# Reading mutations in a minibinder for a Vibrio DUF6985 protein

The starting design is a 72-residue minibinder that rests helices 1 and 3 against a DUF6985 domain-containing protein from Vibrio.

Target sequence: MGLMMKIIDSVFGELTFDDYDWVNNIDISIFGKTTNIELVVQPNDDENSIFDEQRMAYDDFVNNKDKLIKDIELAVAKYYKEVLLNTGRAQVDDKEIPDLVEPLSLIFPMVLNAGETRVGLSFNADCDPEHGIGVLLKNGNIEEVSTEDIVL

Starting design: SLRNEKYEEIEKRLRELIRAYRNNNDDDDDDDDEELYGAGLSLVDEYDDDEGYFIYQSFERIMKRIRKRKQR

Co-folded model of the target and the binder:
């Protein structure tokens, strides 16, 4: 029973516990493609409970999706090109970026500060296959774009 | 409030350790998990029991996701 615990959350819907996280799959439309990715909700480690701030973060992301996705696309493309530049590799056109990155997970990190929302979005990226790309949102704004570890 | 500030600092240190290790290591992936695990355990030893547990759980969760990403 323990490894396959399931709940139905009022906001996230059905979630399955995967050792450390509540998980499911969702579709995301980004870079002109719809991809089925992992949904990850990182619970309170004492009770495996979900925070209200995580529910708020999901609702806010969905309600502002058109703007947030455009902001994320621009930020990921900028970061991708910076990685190429910093490693001495040939640049790519913005039109090539959609074929060079792949979204992997939408992550709702554990709440550490009351009232703060965080959302993570992770990607595979051909510029850095080992480390990927992570985009961290705090309170509805892009806080950081870096390697994937910042959102795991 | 004090707990939140301390745990936020701990999370930042853990992520900086993981990033620094992965950014400085261009070698074969076969050994990366063991070296990161050793570094993570050293970080746990710097803190008391409650904080160390948080670091350990966070580190294991992050490592599980990194390993899942690399597996076929």
């Amino acid at each position: 029973m323990g490894l396959m615990m399931k709940i139905i959350d009022s906001v996230f819907g059905e979630l399955t516990f995967d050792d450390y996280d509540w998980v499911n799959n969702i579709d995301i439309s980004i870079f002109g493609k719809t991809t089925n990715i992992e949904l990850v909700v990182q619970p309170n480690d004492d009770e495996n409970s979900i925070f209200d701030e995580q529910r708020m973060a999901y609702d806010d992301f969905v309600n502002n999706k058109d703007k947030l996705i455009k902001d994320i696309e621009l930020a990921v493309a900028k970061y991708y090109k910076e990685v190429l530049l910093n490693t001495g590799r040939a640049q790519v056109d913005d039109k090539e970026i959609p074929d060079l990155v792949e979204p992997l997970s939408l992550i709702f990190p554990m709440v550490l500060n009351a009232g703060e929302t965080r959302v993570g979005l992770s990607f595979n990226a051909d510029c850095d296959p080992e480390h990927g790309i992570g985009v961290l949102l705090k309170n509805g704004n892009i806080e950081e774009v870096s390697t994937e570890d910042i959102v795991l | 409030s004090l707990r939140n500030e301390k745990y936020e600092e701990i999370e930042k240190r853990l992520r900086e350790l993981i990033r620094a290790y992965r950014n400085n290591n261009d070698d074969d992936d076969d050994d990366d998990d063991e070296e990161l695990y050793g570094a993570g355990l050293s970080l746990v030893d710097e803190y008391d029991d409650d904080e160390g547990y948080f670091i350990y759980q966070s580190f294991e969760r992050i490592m599980k996701r990194i390993r899942k990403r690399k597996q076929r």

On helix 1, R15 hydrogen-bonds to the target's C-terminal backbone and R19 pairs with target D149. On helix 3, F54 lies against target M110 and L112, while K64, R65, K68 and R69 meet acidic side chains. Residues belong to the binder unless marked as the target's.

All structures and binding effects here come from calculation, not experiment. Each candidate is compared with the baseline, the best design so far.

## Candidate 1: R65->K

What follows from lysine at this helix 3 position?

Prediction: Binding is reduced. Arginine forms salt bridges with target D21 and E38 and touches target V40 and L152; lysine keeps only the L152 contact. Arginine's longer reach and broad charged head probably matter here.

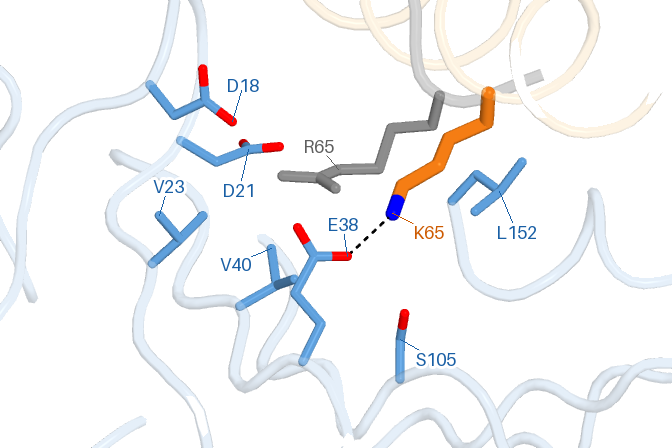
R65->K near target D21, E38 and L152, with the old side chain gray, the new one orange and target residues blue. In every panel, a dashed line is a polar contact in that particular model; some don't hold up in repeat predictions, and the text doesn't count them.

## Candidate 2: R69->S

How does serine fare late in helix 3?

Prediction: Affinity rises, and this becomes the baseline. Arginine's contacts with target N124, P129, E130 and H131 disappear, and its salt bridge to target E148 becomes a hydrogen bond. A small polar group may fit with less strain.

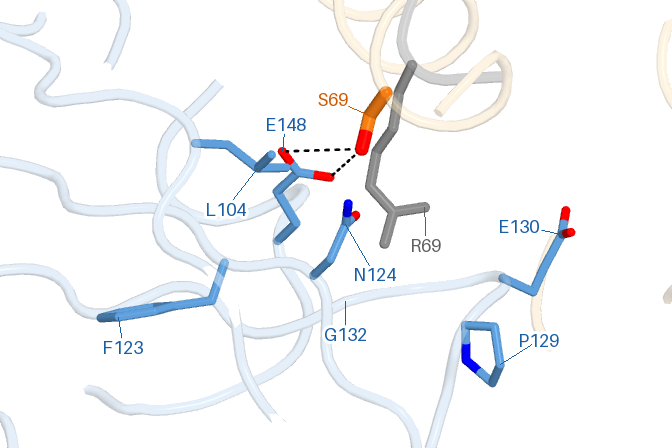
R69->S with target N124, E130 and E148.

## Candidate 3: E60->I

What does isoleucine do midway along helix 3?

Prediction: Binding is greatly reduced. Glutamate rests against target Y20, whereas isoleucine finds no lasting partner, and K64 loses its salt bridge to target D19. Isoleucine's branching may suit this helical position poorly.

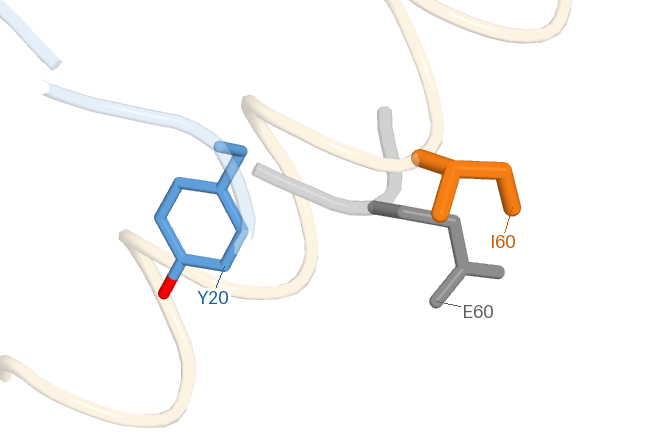
E60->I beside target Y20.

## Candidate 4: K68->R

How does this exchange of positive residues in helix 3 turn out?

Prediction: Affinity falls. The salt bridge moves from target E38 to target D18, suggesting that lysine's geometry better suits this acidic patch.

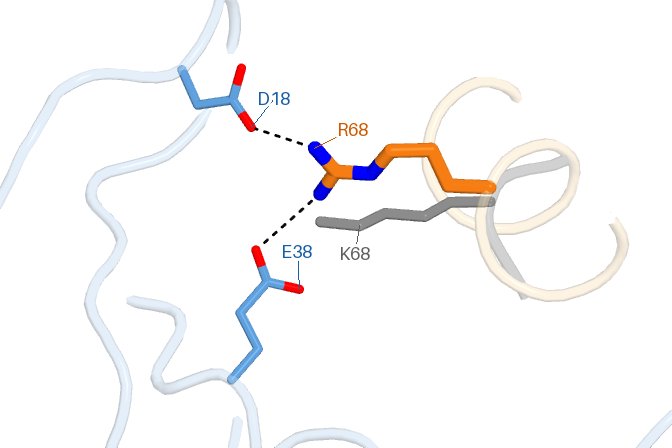
K68->R with target D18 and E38.

## Candidate 5: R3->H/I62->F

What happens with rings in the N-terminal loop and helix 3?

Prediction: The pair strongly destabilizes the complex. H3 loses arginine's contact with target L112. F62 adds target D149 to its contact with target L152, but R15 loses its hydrogen bond to that terminal residue. Either mutation could be responsible.

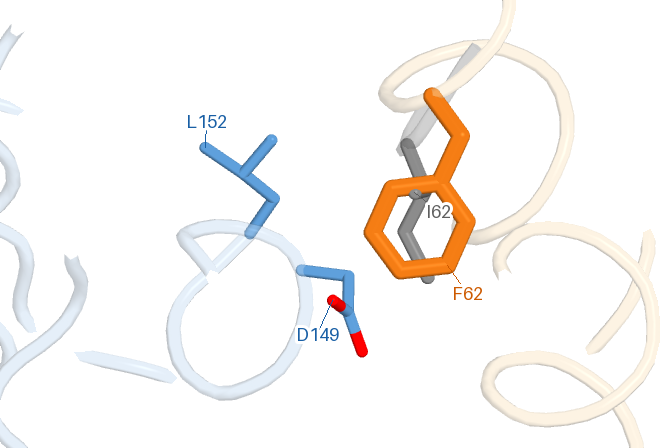
I62->F with target D149 and L152.

## Candidate 6: R3->H/S69->A

What if that histidine accompanies alanine in helix 3?

Prediction: Affinity falls sharply. H3 now touches target V111 and L112 and hydrogen-bonds to the former's backbone. Alanine lacks the hydroxyl that bonds to target E148, a plausible cost, though neither mutation is tested alone.

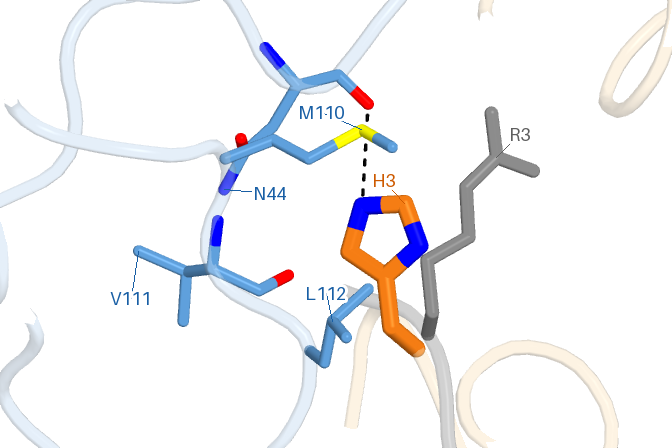
R3->H with target V111 and L112.

## Candidate 7: R15->L

What is the effect of leucine in the middle of helix 1?

Prediction: Binding is much reduced. Leucine lies against target D149 and I150 but cannot replace arginine's hydrogen bonds to the backbone of target D149 and L152. This site appears to need a long hydrogen-bond donor.

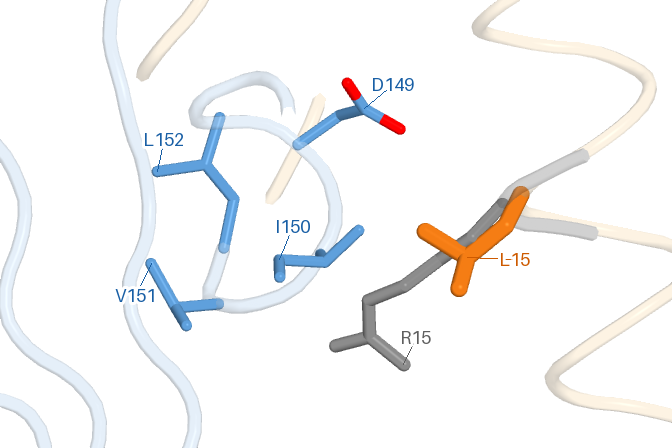
R15->L with target D149, I150 and L152.

## Candidate 8: E8->R/E11->L

What comes of replacing these helix 1 glutamates?

Prediction: The complex is heavily destabilized, with no reliable placement of the binder. In the baseline, E8 pairs with target K138 and E11 with target R118. Reversing one charge and removing the other probably spoils that match, but the new contacts are unknown.

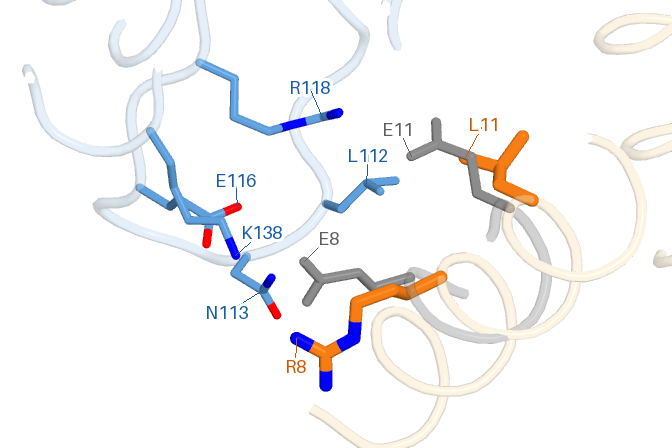
E8->R/E11->L with target R118 and K138.

## Candidate 9: E11->D/R61->M

How do a shorter acid in helix 1 and methionine in helix 3 perform?

Prediction: Binding is improved, and both mutations enter the baseline. D11 trades the salt bridge with target R118 for contact with target L112. M61 keeps target Y20 but releases target D21 and Q42, and R3 gains backbone hydrogen bonds to target V111 and A114. This candidate cannot apportion the credit.

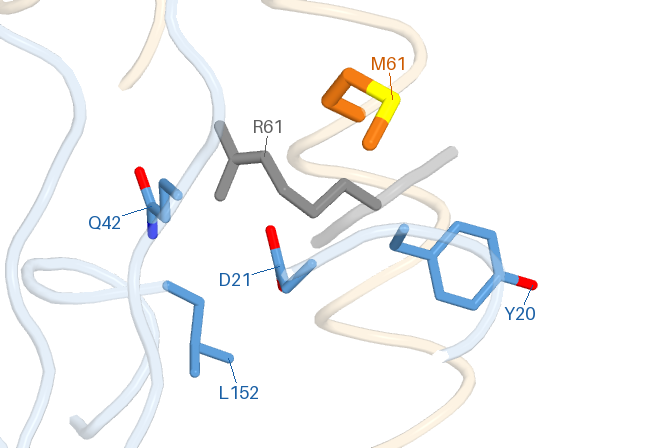
R61->M with target Y20, D21 and Q42.

## Candidate 10: N23->T/M61->R

What results from threonine at 23 with arginine back at 61?

Prediction: Affinity drops steeply. Position 23 has no persistent target contact either way. R61 regains target D21 and Q42, while backbone hydrogen bonds from R3 to target A114 and N4 to target L112 vanish, hinting at a shifted fit.

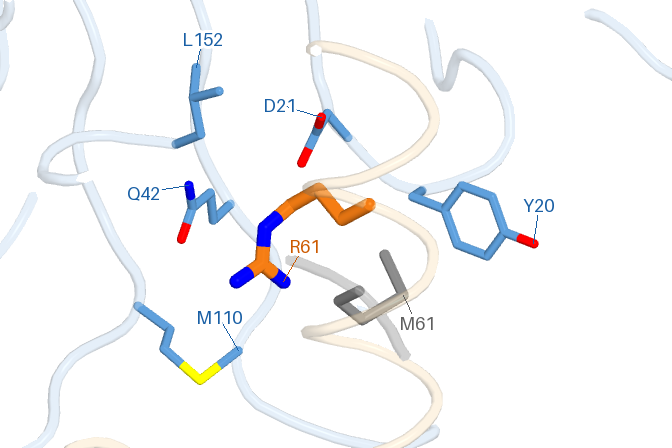
M61->R with target Y20, D21 and Q42.

## Candidate 11: E60->K/M61->R

What do adjacent positive residues in helix 3 bring?

Prediction: Binding is reduced. K60 reaches target Y20, which E60 no longer touches in this baseline, and R61 again extends to target D21 and Q42. The loss of R3's bonds to target V111 and A114 may outweigh these gains.

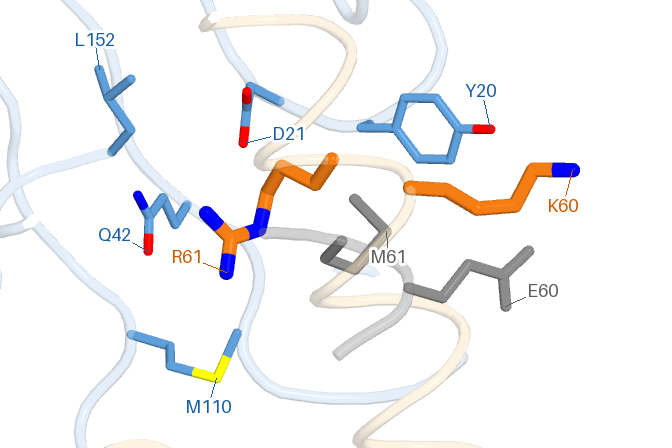
E60->K/M61->R with target Y20, D21 and Q42.

## Candidate 12: R15->S/D26->K

How does serine in helix 1 combine with lysine in the following loop?

Prediction: Together they severely destabilize the complex, leaving the binder's position uncertain. D26 has no stable target partner in the baseline, so losing R15's bonds to the target backbone is the likelier cause.

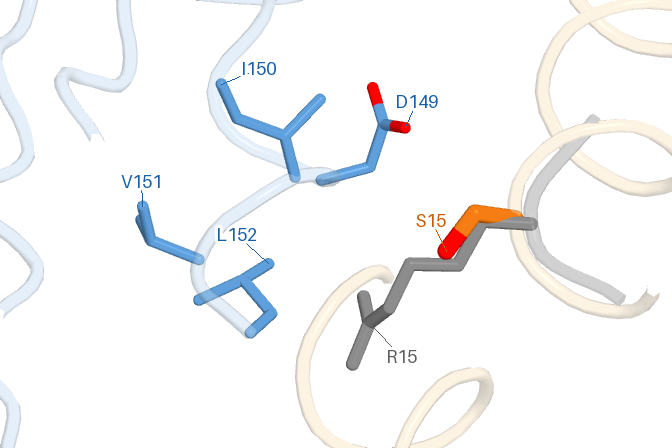
R15->S with target D149 and L152.

## Candidate 13: M61->R

What does arginine at 61 do alone?

Prediction: Affinity falls markedly. Arginine adds target D21 and Q42 to the contact with target Y20, but R3 loses its bond to target A114 and Q57 its bond to target D46. Methionine's uncharged, flexible chain may let the whole binder seat better. This supports a role for M61 in candidate 9 and suggests that K60 softens the loss in candidate 11.

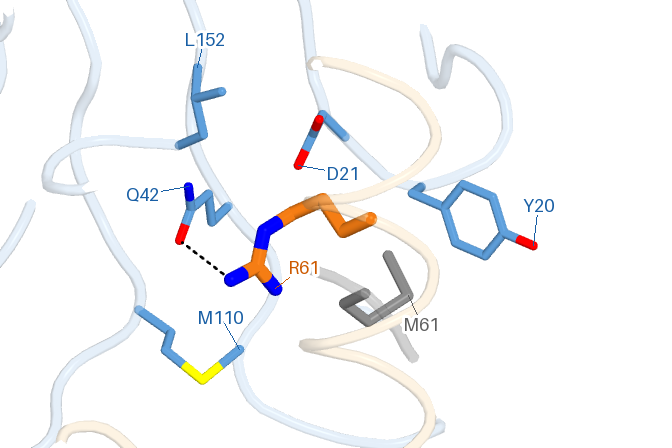
M61->R alone, with target Y20, D21 and Q42.

## Candidate 14: R15->S/K64->H

What if serine at 15 comes with histidine in helix 3?

Prediction: Binding is greatly reduced. H64 preserves lysine's contact with target Y20, but S15 only grazes target D149, without arginine's backbone bonds. Serine is probably too short, although histidine may share the blame.

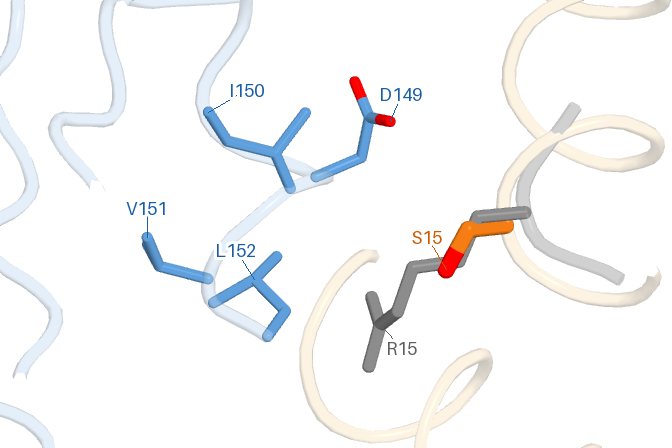
R15->S with target D149, I150 and L152.

## Candidate 15: R22->M/G40->M

What happens with methionines in helices 1 and 2?

Prediction: The pair stabilizes the complex and joins the baseline. Neither methionine holds a target contact, and R22's salt bridge to target D149 disappears, while Y53 gains contact with target D46. The contacts leave the gain unexplained; replacing glycine may steady helix 2.

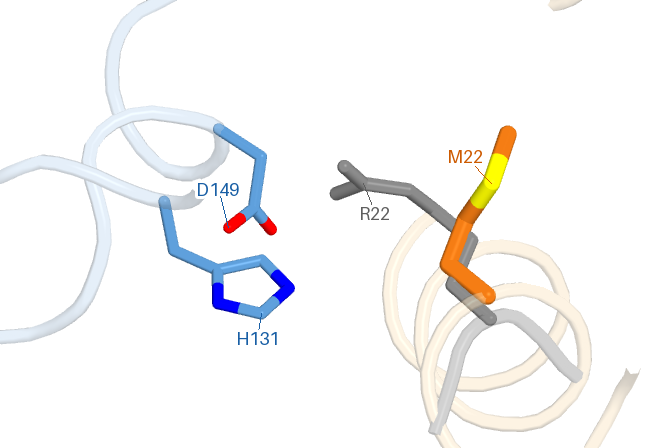
R22->M with target H131 and D149.

## Candidate 16: I62->M

How does this hydrophobic swap in helix 3 fare?

Prediction: Binding is essentially unchanged, so I62 stays. Both side chains only brush target L152, which probably leaves little to gain or lose.

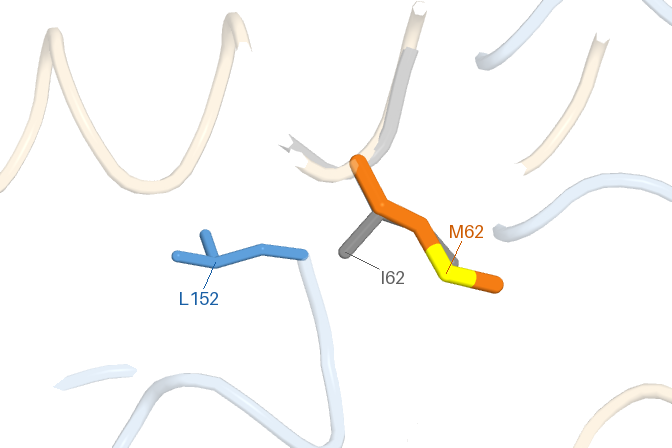
I62->M beside target L152.

## Candidate 17: R3->V/D11->I

What do branched hydrophobic residues do in the N-terminal loop and helix 1?

Prediction: Affinity falls. V3 touches target F51 and L112 but lacks R3's hydrogen bonds to the backbone of target N44, V111 and A114. I11 makes less contact with target L112 than D11 does. The lost bonds are a plausible, unisolated cause.

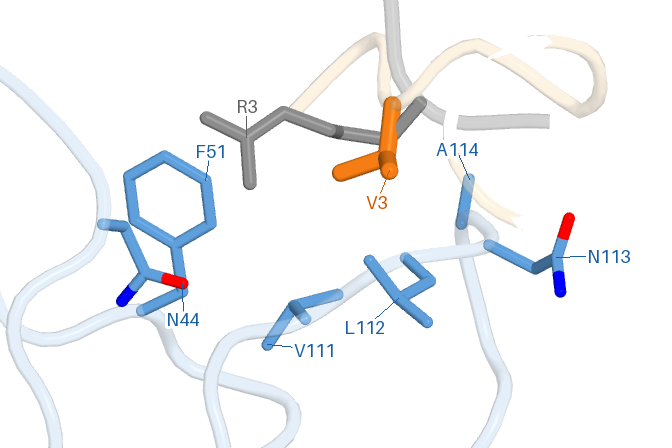
R3->V with target N44, F51, V111 and L112.

## What the target asks of a binder

Candidate 15 is the best design, carrying E11->D/R22->M/G40->M/R61->M/R69->S. Its predicted binding is much improved over the start, with a confidently modelled interface.

Final design: SLRNEKYEEIDKRLRELIRAYMNNNDDDDDDDDEELYGAMLSLVDEYDDDEGYFIYQSFEMIMKRIRKSKQR

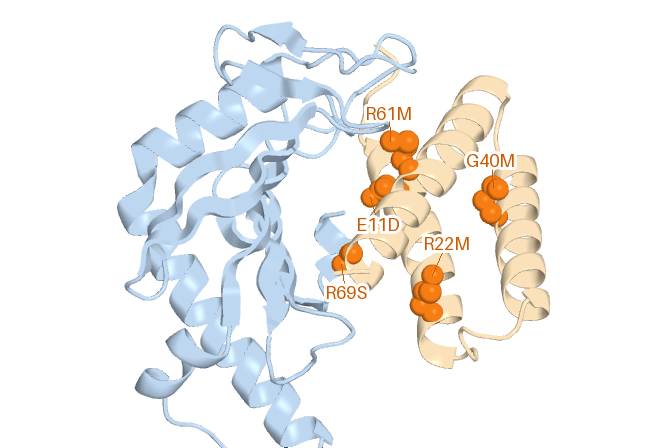
The final complex, with the target pale blue, the binder pale orange and side chains that differ from the start as orange spheres.

The predictions favor arginine at 15 to bond with the target's C-terminal backbone, R65 and K68 against the acidic patch of target D18, D21 and E38, methionine at 61 against target Y20, and a small polar serine at 69 beside target E148. Evidence from paired mutations also supports R3 along target V111 to A114 and acids at 8 and 11. R19 at target D149 and F54 on target M110 and L112 persist but are never varied.

The predictions argue against leucine or serine at 15, isoleucine at 60, arginine at 61, and swapping lysine and arginine at 65 or 68. Extra contacts alone are a poor guide: at 61 and 69, the side chain that touches less of the target than arginine gives better predicted binding.